Researcher: The target is RNA polymerase subunit sigma-70 from Bacteroidales.

Target sequence: MEQNEVNQIVVQCQEGSKESFRRLVREYQSMVFSLTLKMLCDENDAEDACQDTFVNVWLNLHKYNSEKGKFSTWIYSIASNICLDKLKRRKPQLPMPSDESKFRAYAANPSPERQLMNAEWVSIVKVLTAKLSAKQQLVFTLRVLENLPIEDIERITNMNATKIKSNLYVAKQQIKQQLIQLGYEQE

Starting minibinder: SYEEQIEATMDMVDFYADMYKRVANSGNADPEILYMLRAKIKELRKLVQKLMALQLLEKIDKN

Here is the predicted structure of the unmutated complex.
């Protein structure tokens, strides 16, 4: 969807159109879920954060200004803050029985085997990121996993480039070390 | 690319998993064939994990 078309849908949502908002959710839900899953490494928590993101978007849509940045950058900022809040409040949890999530239907219809392999990888990422601070994890996720340029990360996080690069360096070194300790090396 | 290798390996897992289901439902399933298919699936799943880890290392080095 082109940015001009997104702006038209946003205006319709600002005028109260719930139908236009459902279209907006449909357009951005995969991007938001990708971020929340990578940050929280728990499908139920990621689903909750994704829902909280769109509730927050609906309530704050009047604050969005297309002249100051892309809508995707604005949503990333909201989603990132929700994830940071959830990580800050997170208690040690007993593993919960996994329920089939409605967001699995949004991630395309993967085979049961692909679902298993993806869940195993999410569990590995959770271990790799466990010792990072929330800010280190956010910067790593945005730069390395979501492949966003530093300029966009500055807008999303309100961190300057120097602070982003220092957090990124620490995260990269720790995750690389843990991958090597698990037996993975580049050939 | 690692993305291409991951996709191809996941396709192979799907192929052998489907074959496992067909043999298991055939009414005279040979346990040795089922064991060999499960072993192959496990081997390919380990390869997917290795490829995903190598892809992550590549992303770390590039970014």
């Amino acid at each position: 969807m082109e940015q001009n078309e997104v702006n038209q849908i946003v205006v319709q949502c600002q005028e109260g159109s719930k139908e236009s908002f459902r279209r907006l959710v449909r357009e951005y839900q995969s991007m938001v879920f990708s971020l929340t899953l990578k940050m929280l490494c728990d499908e139920n928590d990621a689903e909750d954060a994704c829902q909280d993101t769109f509730v927050n978007v609906w309530l704050n849509l009047h604050k969005y200004n297309s002249e100051k940045g892309k809508f995707s950058t604005w949503i990333y900022s909201i989603a990132s803050n929700i994830c940071l809040d959830k990580l800050k409040r997170r208690k040690p949890q007993l593993p919960m029985p996994s329920d089939e999530s409605k967001f699995r239907a949004y991630a395309a219809n993967p085979s049961p085997e692909r679902q298993l392999m993806n869940a195993e990888w999410v569990s590995i990422v959770k271990v790799l990121t466990a010792k990072l601070s929330a800010k280190q994890q956010l910067v790593f996720t945005l730069r390395v996993l979501e492949n966003l340029p530093i300029e966009d990360i500055e807008r999303i996080t309100n961190m300057n480039a120097t602070k982003i690069k220092s957090n990124l360096y620490v995260a990269k070194q720790q995750i690389k070390q843990q991958l090597i300790q698990l037996g993975y090396e580049q050939e | 690319s690692y993305e291409e290798q991951i996709e191809a390996t996941m396709d192979m897992v799907d192929f052998y998993a489907d074959m496992y289901k067909r043999v298991a439902n055939s009414g005279n399933a040979d346990p040795e064939i089922l064991y060999m298919l499960r072993a192959k699936i496990k081997e390919l799943r380990k390869l997917v994990q290795k490829l995903m880890a190598l892809q992550l290392l590549e992303k770390i080095d590039k970014n």

Modeller: Every structure and effect on binding here is predicted by computer, and none is measured.

Researcher: How does predicted affinity change with Ile60→Gln in the binder?

Modeller: It falls sharply, so the starting design remains the incumbent. Ile60, on the binder's second helix, rests against the target's Phe140, Lys172 and Ile175. With glutamine, no reliable binding arrangement emerges. A polar amide probably suits this largely greasy patch poorly.

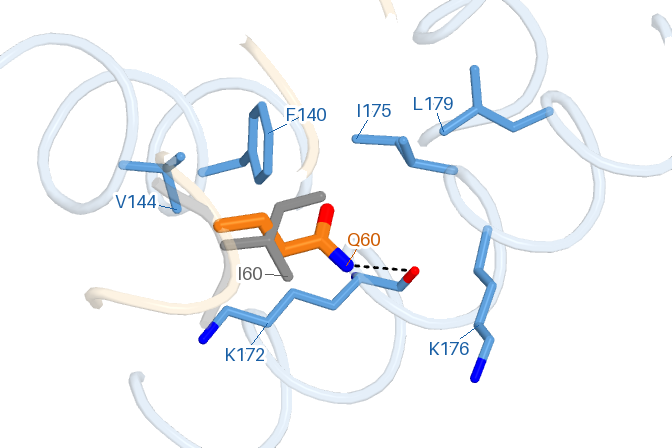
Ile60→Gln, with the old side chain gray, the new one orange, and target residues including Phe140, Lys172 and Ile175 blue. These views use one predicted model apiece and draw its polar contacts as dashes; a bond that most other predictions lack is treated as absent in the text.

Researcher: With Met10→Phe, Asp14→Gln, Lys50→Ile and Leu54→Ser, would the binder hold on more firmly?

Modeller: No, about as firmly in the prediction, and the incumbent stays. On the first helix, Phe10 keeps the target's Met117 and trades Arg114 for Tyr106, Glu113 and Leu116. Gln14 gives up a salt bridge to target Arg114 and a hydrogen bond to Ser111, but removes a negative charge beside Glu113. On the second helix, Ile50 still meets target Tyr184, while Ser54 lets go of target Glu185. Gains and losses may cancel.

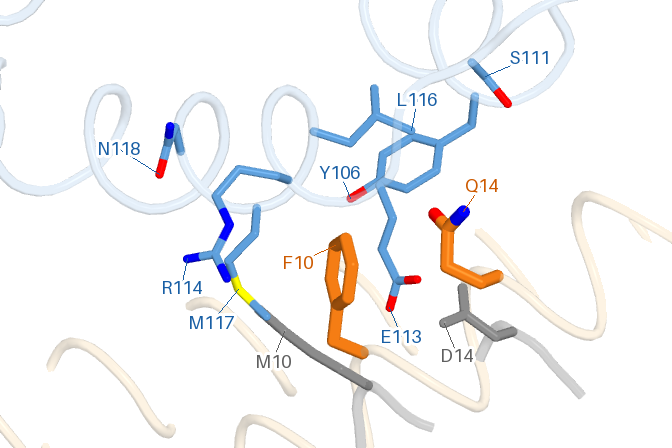
Met10→Phe and Asp14→Gln beside target Tyr106, Glu113, Arg114 and Met117.

Researcher: I need a binder at least as good as the incumbent. Does Ser1→Gly clear that bar?

Modeller: Yes, it is predicted to match the incumbent, though it does not replace it. Neither residue at this end of the binder makes lasting contact with the target.

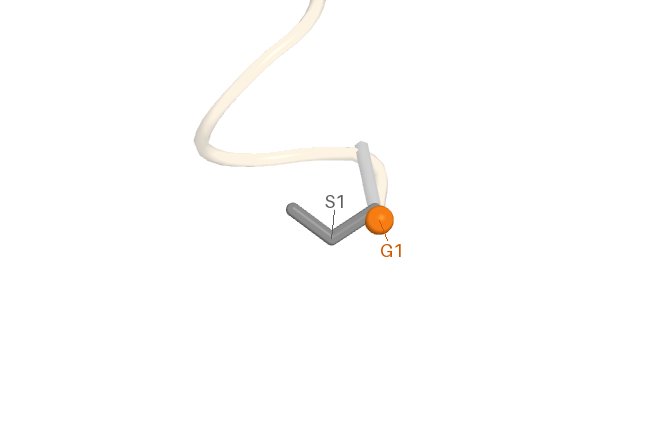
Ser1→Gly, with no target residue near enough to draw.

Researcher: Do Ala17→Gly and Leu56→Pro weaken or strengthen the grip?

Modeller: They greatly weaken the predicted grip and are dropped. In the incumbent, Ala17 touches target Glu113, and Leu56 nestles among target Trp121, Phe140 and Leu179. The mutant cannot be placed with confidence. Both positions are helical, and glycine tends to loosen a helix while proline interrupts its backbone hydrogen bonds, so either could be responsible.

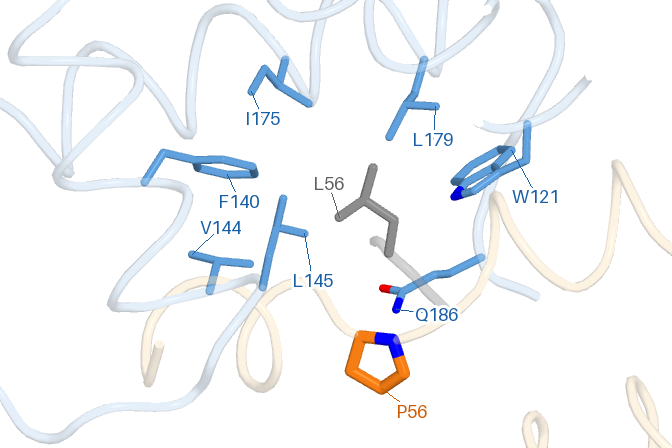
Leu56→Pro laid onto the earlier design's pose, near target Trp121, Phe140 and Leu179.

Researcher: Describe the change in predicted affinity from Lys21→Arg and Ala53→Val.

Modeller: It rises, and this mutant becomes the incumbent. Lys21, on the first helix, has no regular partner, whereas arginine forms a salt bridge with target Glu113. Valine keeps alanine's contacts with target Trp121 and Tyr184 and also reaches Leu179. Some contacts disappear, including that of binder Leu56 with target Leu179. The new charge pair, the fuller hydrophobic packing or both could explain the gain.

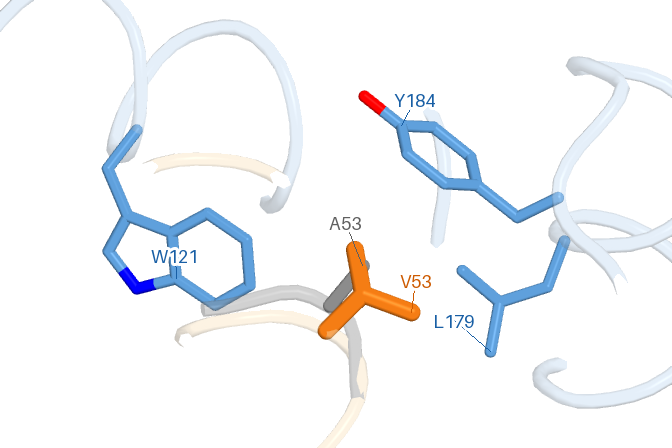
Ala53→Val among target Trp121, Leu179 and Tyr184.

Researcher: Would Leu57→Pro make the binder hold on more firmly?

Modeller: No, far less firmly by prediction, so leucine stays. It lies against target Leu179, and the proline mutant yields no credible complex. Proline probably distorts the second helix as well as removing that packing.

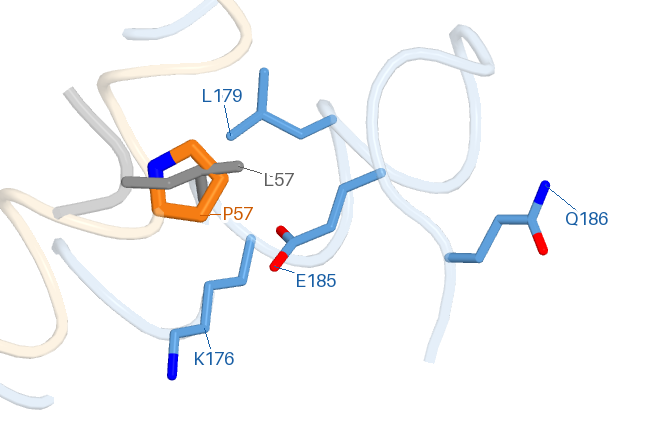
Leu57→Pro near target Lys176, Leu179, Glu185 and Gln186.

Researcher: Is the Met52→Leu mutant at least as good as the incumbent?

Modeller: No, its predicted binding falls short, and it is set aside. Methionine, on the second helix, leans on target Trp121. Leucine keeps that contact and adds target Ile124, while binder Val13 loses touch with target Met117. These contacts do not clearly explain the decline.

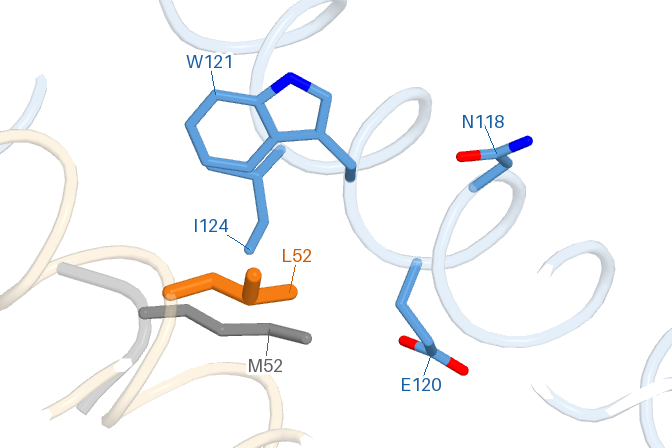
Met52→Leu beside target Asn118, Glu120, Trp121 and Ile124.

Researcher: Do Met10→Asp, Arg45→Val, Met52→Phe and Val53→Leu tighten or loosen the grip?

Modeller: They loosen the modelled grip severely, and none is kept. In the incumbent, Met10 and Arg45 both lie against target Met117, Arg45 pairs with target Glu120, and Met52 and Val53 meet target Trp121. The mutant has no dependable placement. Putting a charge beside that target methionine, losing the salt bridge and crowding the tryptophan are all plausible causes, but they cannot be separated.

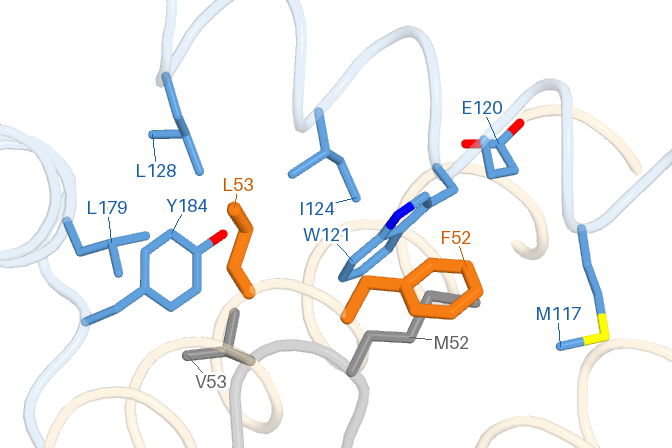
Val53→Leu and Met52→Phe near target Met117, Trp121, Leu179 and Tyr184.

Researcher: What happens to predicted affinity with Asp11→Met?

Modeller: It falls, and the incumbent stands. Asp11, on the first helix, forms a salt bridge with target Arg114. Methionine instead meets target Glu113, through packing and a backbone hydrogen bond. The binder shifts, and its Glu7 and Met10 also lose target Arg114. A polar partner for that arginine may help hold the helix in position.

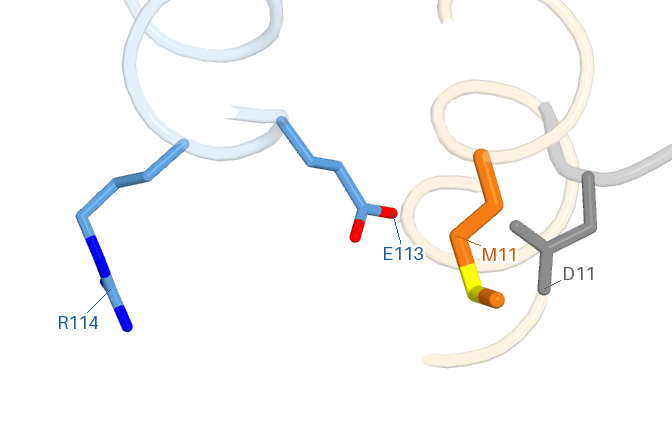
Asp11→Met beside target Glu113 and Arg114.

Researcher: Would the hold be firmer with Met10→Glu and Gln49→Ser?

Modeller: No, it is predicted to be much weaker, so both are discarded. Binder Met10 lies along target Arg114 and Met117, while binder Gln49 hydrogen-bonds to target Glu120 and touches Ile124. No trustworthy complex emerges for the mutant. Glutamate may be a poor replacement for a greasy side chain, and serine may be too short to reach glutamine's partners.

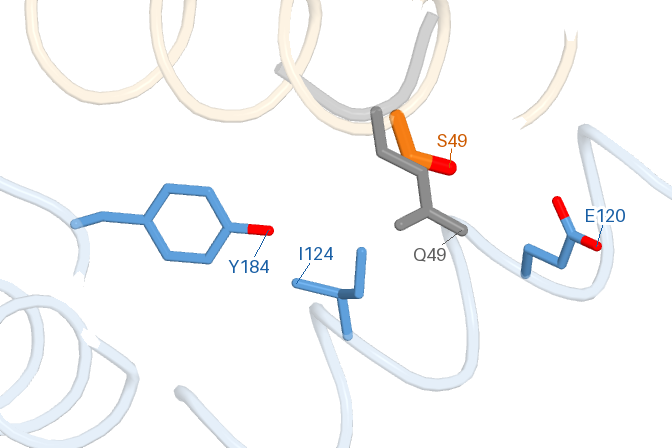
Gln49→Ser near target Glu120, Ile124 and Tyr184.

Researcher: Does Met52→Arg meet the incumbent's standard?

Modeller: Yes, it surpasses it in predicted binding and becomes the incumbent. Arginine preserves methionine's packing against target Trp121 and adds hydrogen bonds to target Asn118 and the backbone of Met117. Binder Gln49 gains a bond to that backbone too, although binder Leu56 leaves the tryptophan. The site seems to suit a long chain tipped with hydrogen-bond donors, which neither methionine nor leucine offers.

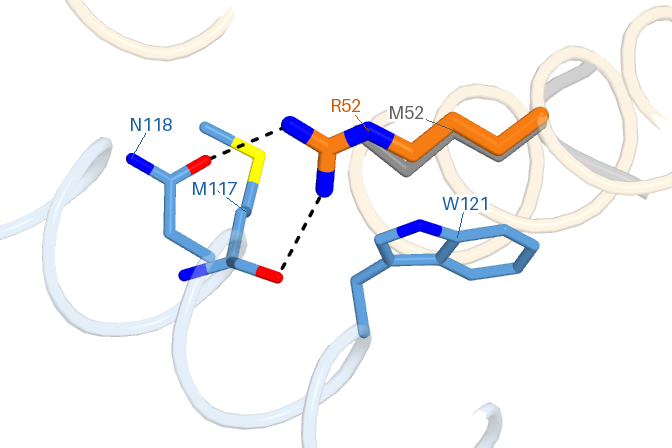
Met52→Arg beside target Met117, Asn118 and Trp121.

Researcher: Do Lys50→Tyr and Leu56→Phe strengthen or weaken the grip?

Modeller: They weaken the computed grip, and neither is carried forward. Binder position 50 only grazes target Tyr184 with either residue. Leu56 touches target Phe140, while phenylalanine also reaches the target's Trp121, Leu128, Leu145 and Ile175. The extra contacts do not explain the result, though the larger ring might fit with strain.

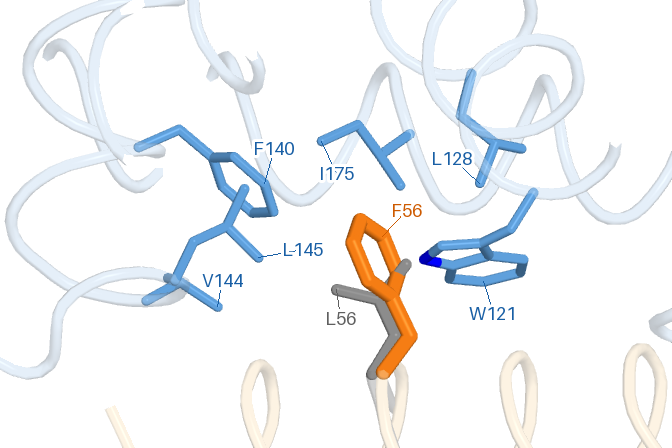
Leu56→Phe among target Trp121, Leu128, Phe140, Leu145 and Ile175.

Researcher: Describe the effect on predicted affinity of Arg45→Gln, Arg52→Ala, Leu57→Glu and Asn63→Thr.

Modeller: It falls steeply, leaving the incumbent in place. Gln45 touches target Glu120 without arginine's salt bridge. Ala52 still meets target Trp121 but loses the hydrogen bonds to Met117 and Asn118. Glu57 stays against target Leu179 while bringing a like charge close to Glu185. At the binder's tip, Thr63 trades a hydrogen bond with target Arg143 for one with Lys172. The binder also shifts. Lost polar bonds and charge repulsion are likely contributors, but no single substitution can be blamed.

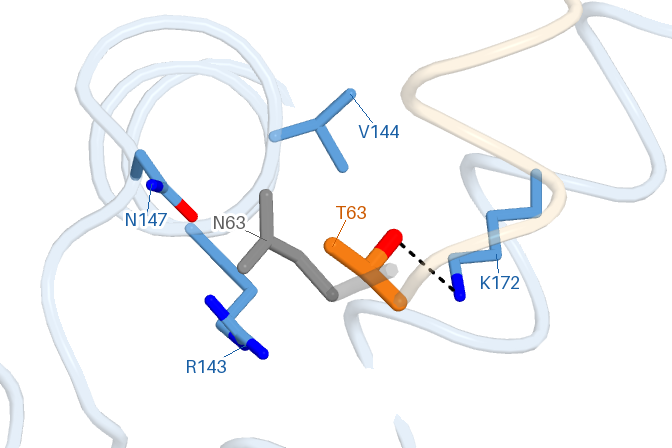
Asn63→Thr near target Arg143, Val144, Asn147 and Lys172.

Researcher: Would Arg22→Ala give a firmer hold?

Modeller: No, the expected hold is about the same, and arginine stays. This first-helix position has no consistent target contact with either side chain.

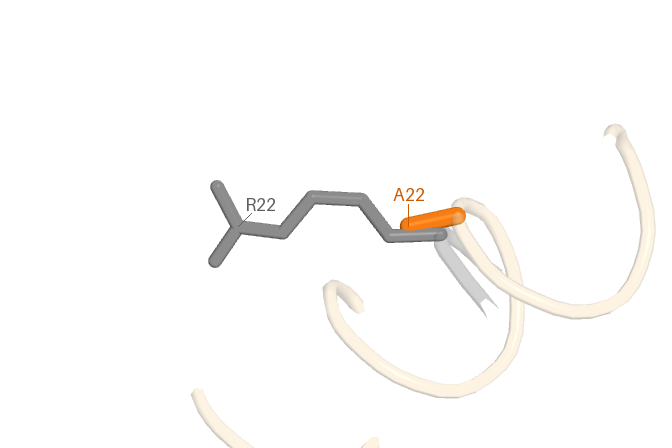
Arg22→Ala, with no target residue within drawing range.

Researcher: Does a mutant with Gln5→Arg, Asp11→Ser, Asp14→Glu and Leu37→Tyr at least match the incumbent?

Modeller: Yes, it is predicted to bind better, and all four are kept. Ser11 replaces the salt bridge to target Arg114 with a hydrogen bond, retaining the partner that methionine loses. Glu14 keeps aspartate's bonds to target Ser111 and Arg114, now lies snugly against both, and no longer has its charge close to target Glu113. Binder positions 5 and 37 have no stable target contact before or after. Glutamate's extra reach is a plausible explanation, but no mutant isolates it.

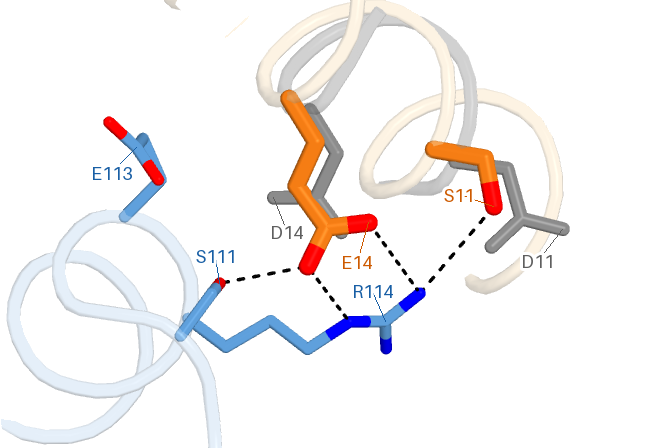
Asp14→Glu and Asp11→Ser beside target Ser111, Glu113 and Arg114.

Researcher: Which design is best overall?

Modeller: This last incumbent, which has a confidently modelled interface and far better predicted binding than the start. It carries Gln5→Arg, Asp11→Ser, Asp14→Glu, Lys21→Arg, Leu37→Tyr, Met52→Arg and Ala53→Val.

Final sequence: SYEERIEATMSMVEFYADMYRRVANSGNADPEILYMYRAKIKELRKLVQKLRVLQLLEKIDKN

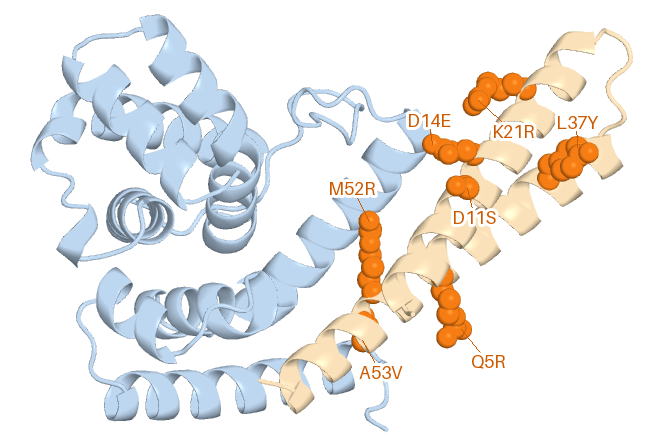
The whole final complex, with the target pale blue, the binder pale orange and side chains that differ from the start as orange spheres.

Researcher: What does this target want from a binder?

Modeller: On the binder's first helix, the predictions favor acidic or hydrogen-bonding side chains at 7, 11 and 14 around target Arg114, and hydrophobic ones at 10 and 13 against target Met117. The best design also pairs Arg21 with target Glu113.

On the second helix, they favor Arg45 and Gln49 facing target Glu120, and arginine at 52, the only gain traced to a single substitution, which combines packing against target Trp121 with hydrogen bonds nearby. Moderate aliphatic side chains at binder positions 53, 56, 57 and 60 cover the target's Trp121, Phe140 and Leu179.

The predictions argue against proline in that helix, glutamine at 60, leucine at 52 and methionine at 11. Acids at 10 or 57 and phenylalanine at 56 also look unfavorable, though they appear only alongside other substitutions. Touching more of the target does not by itself improve predicted binding.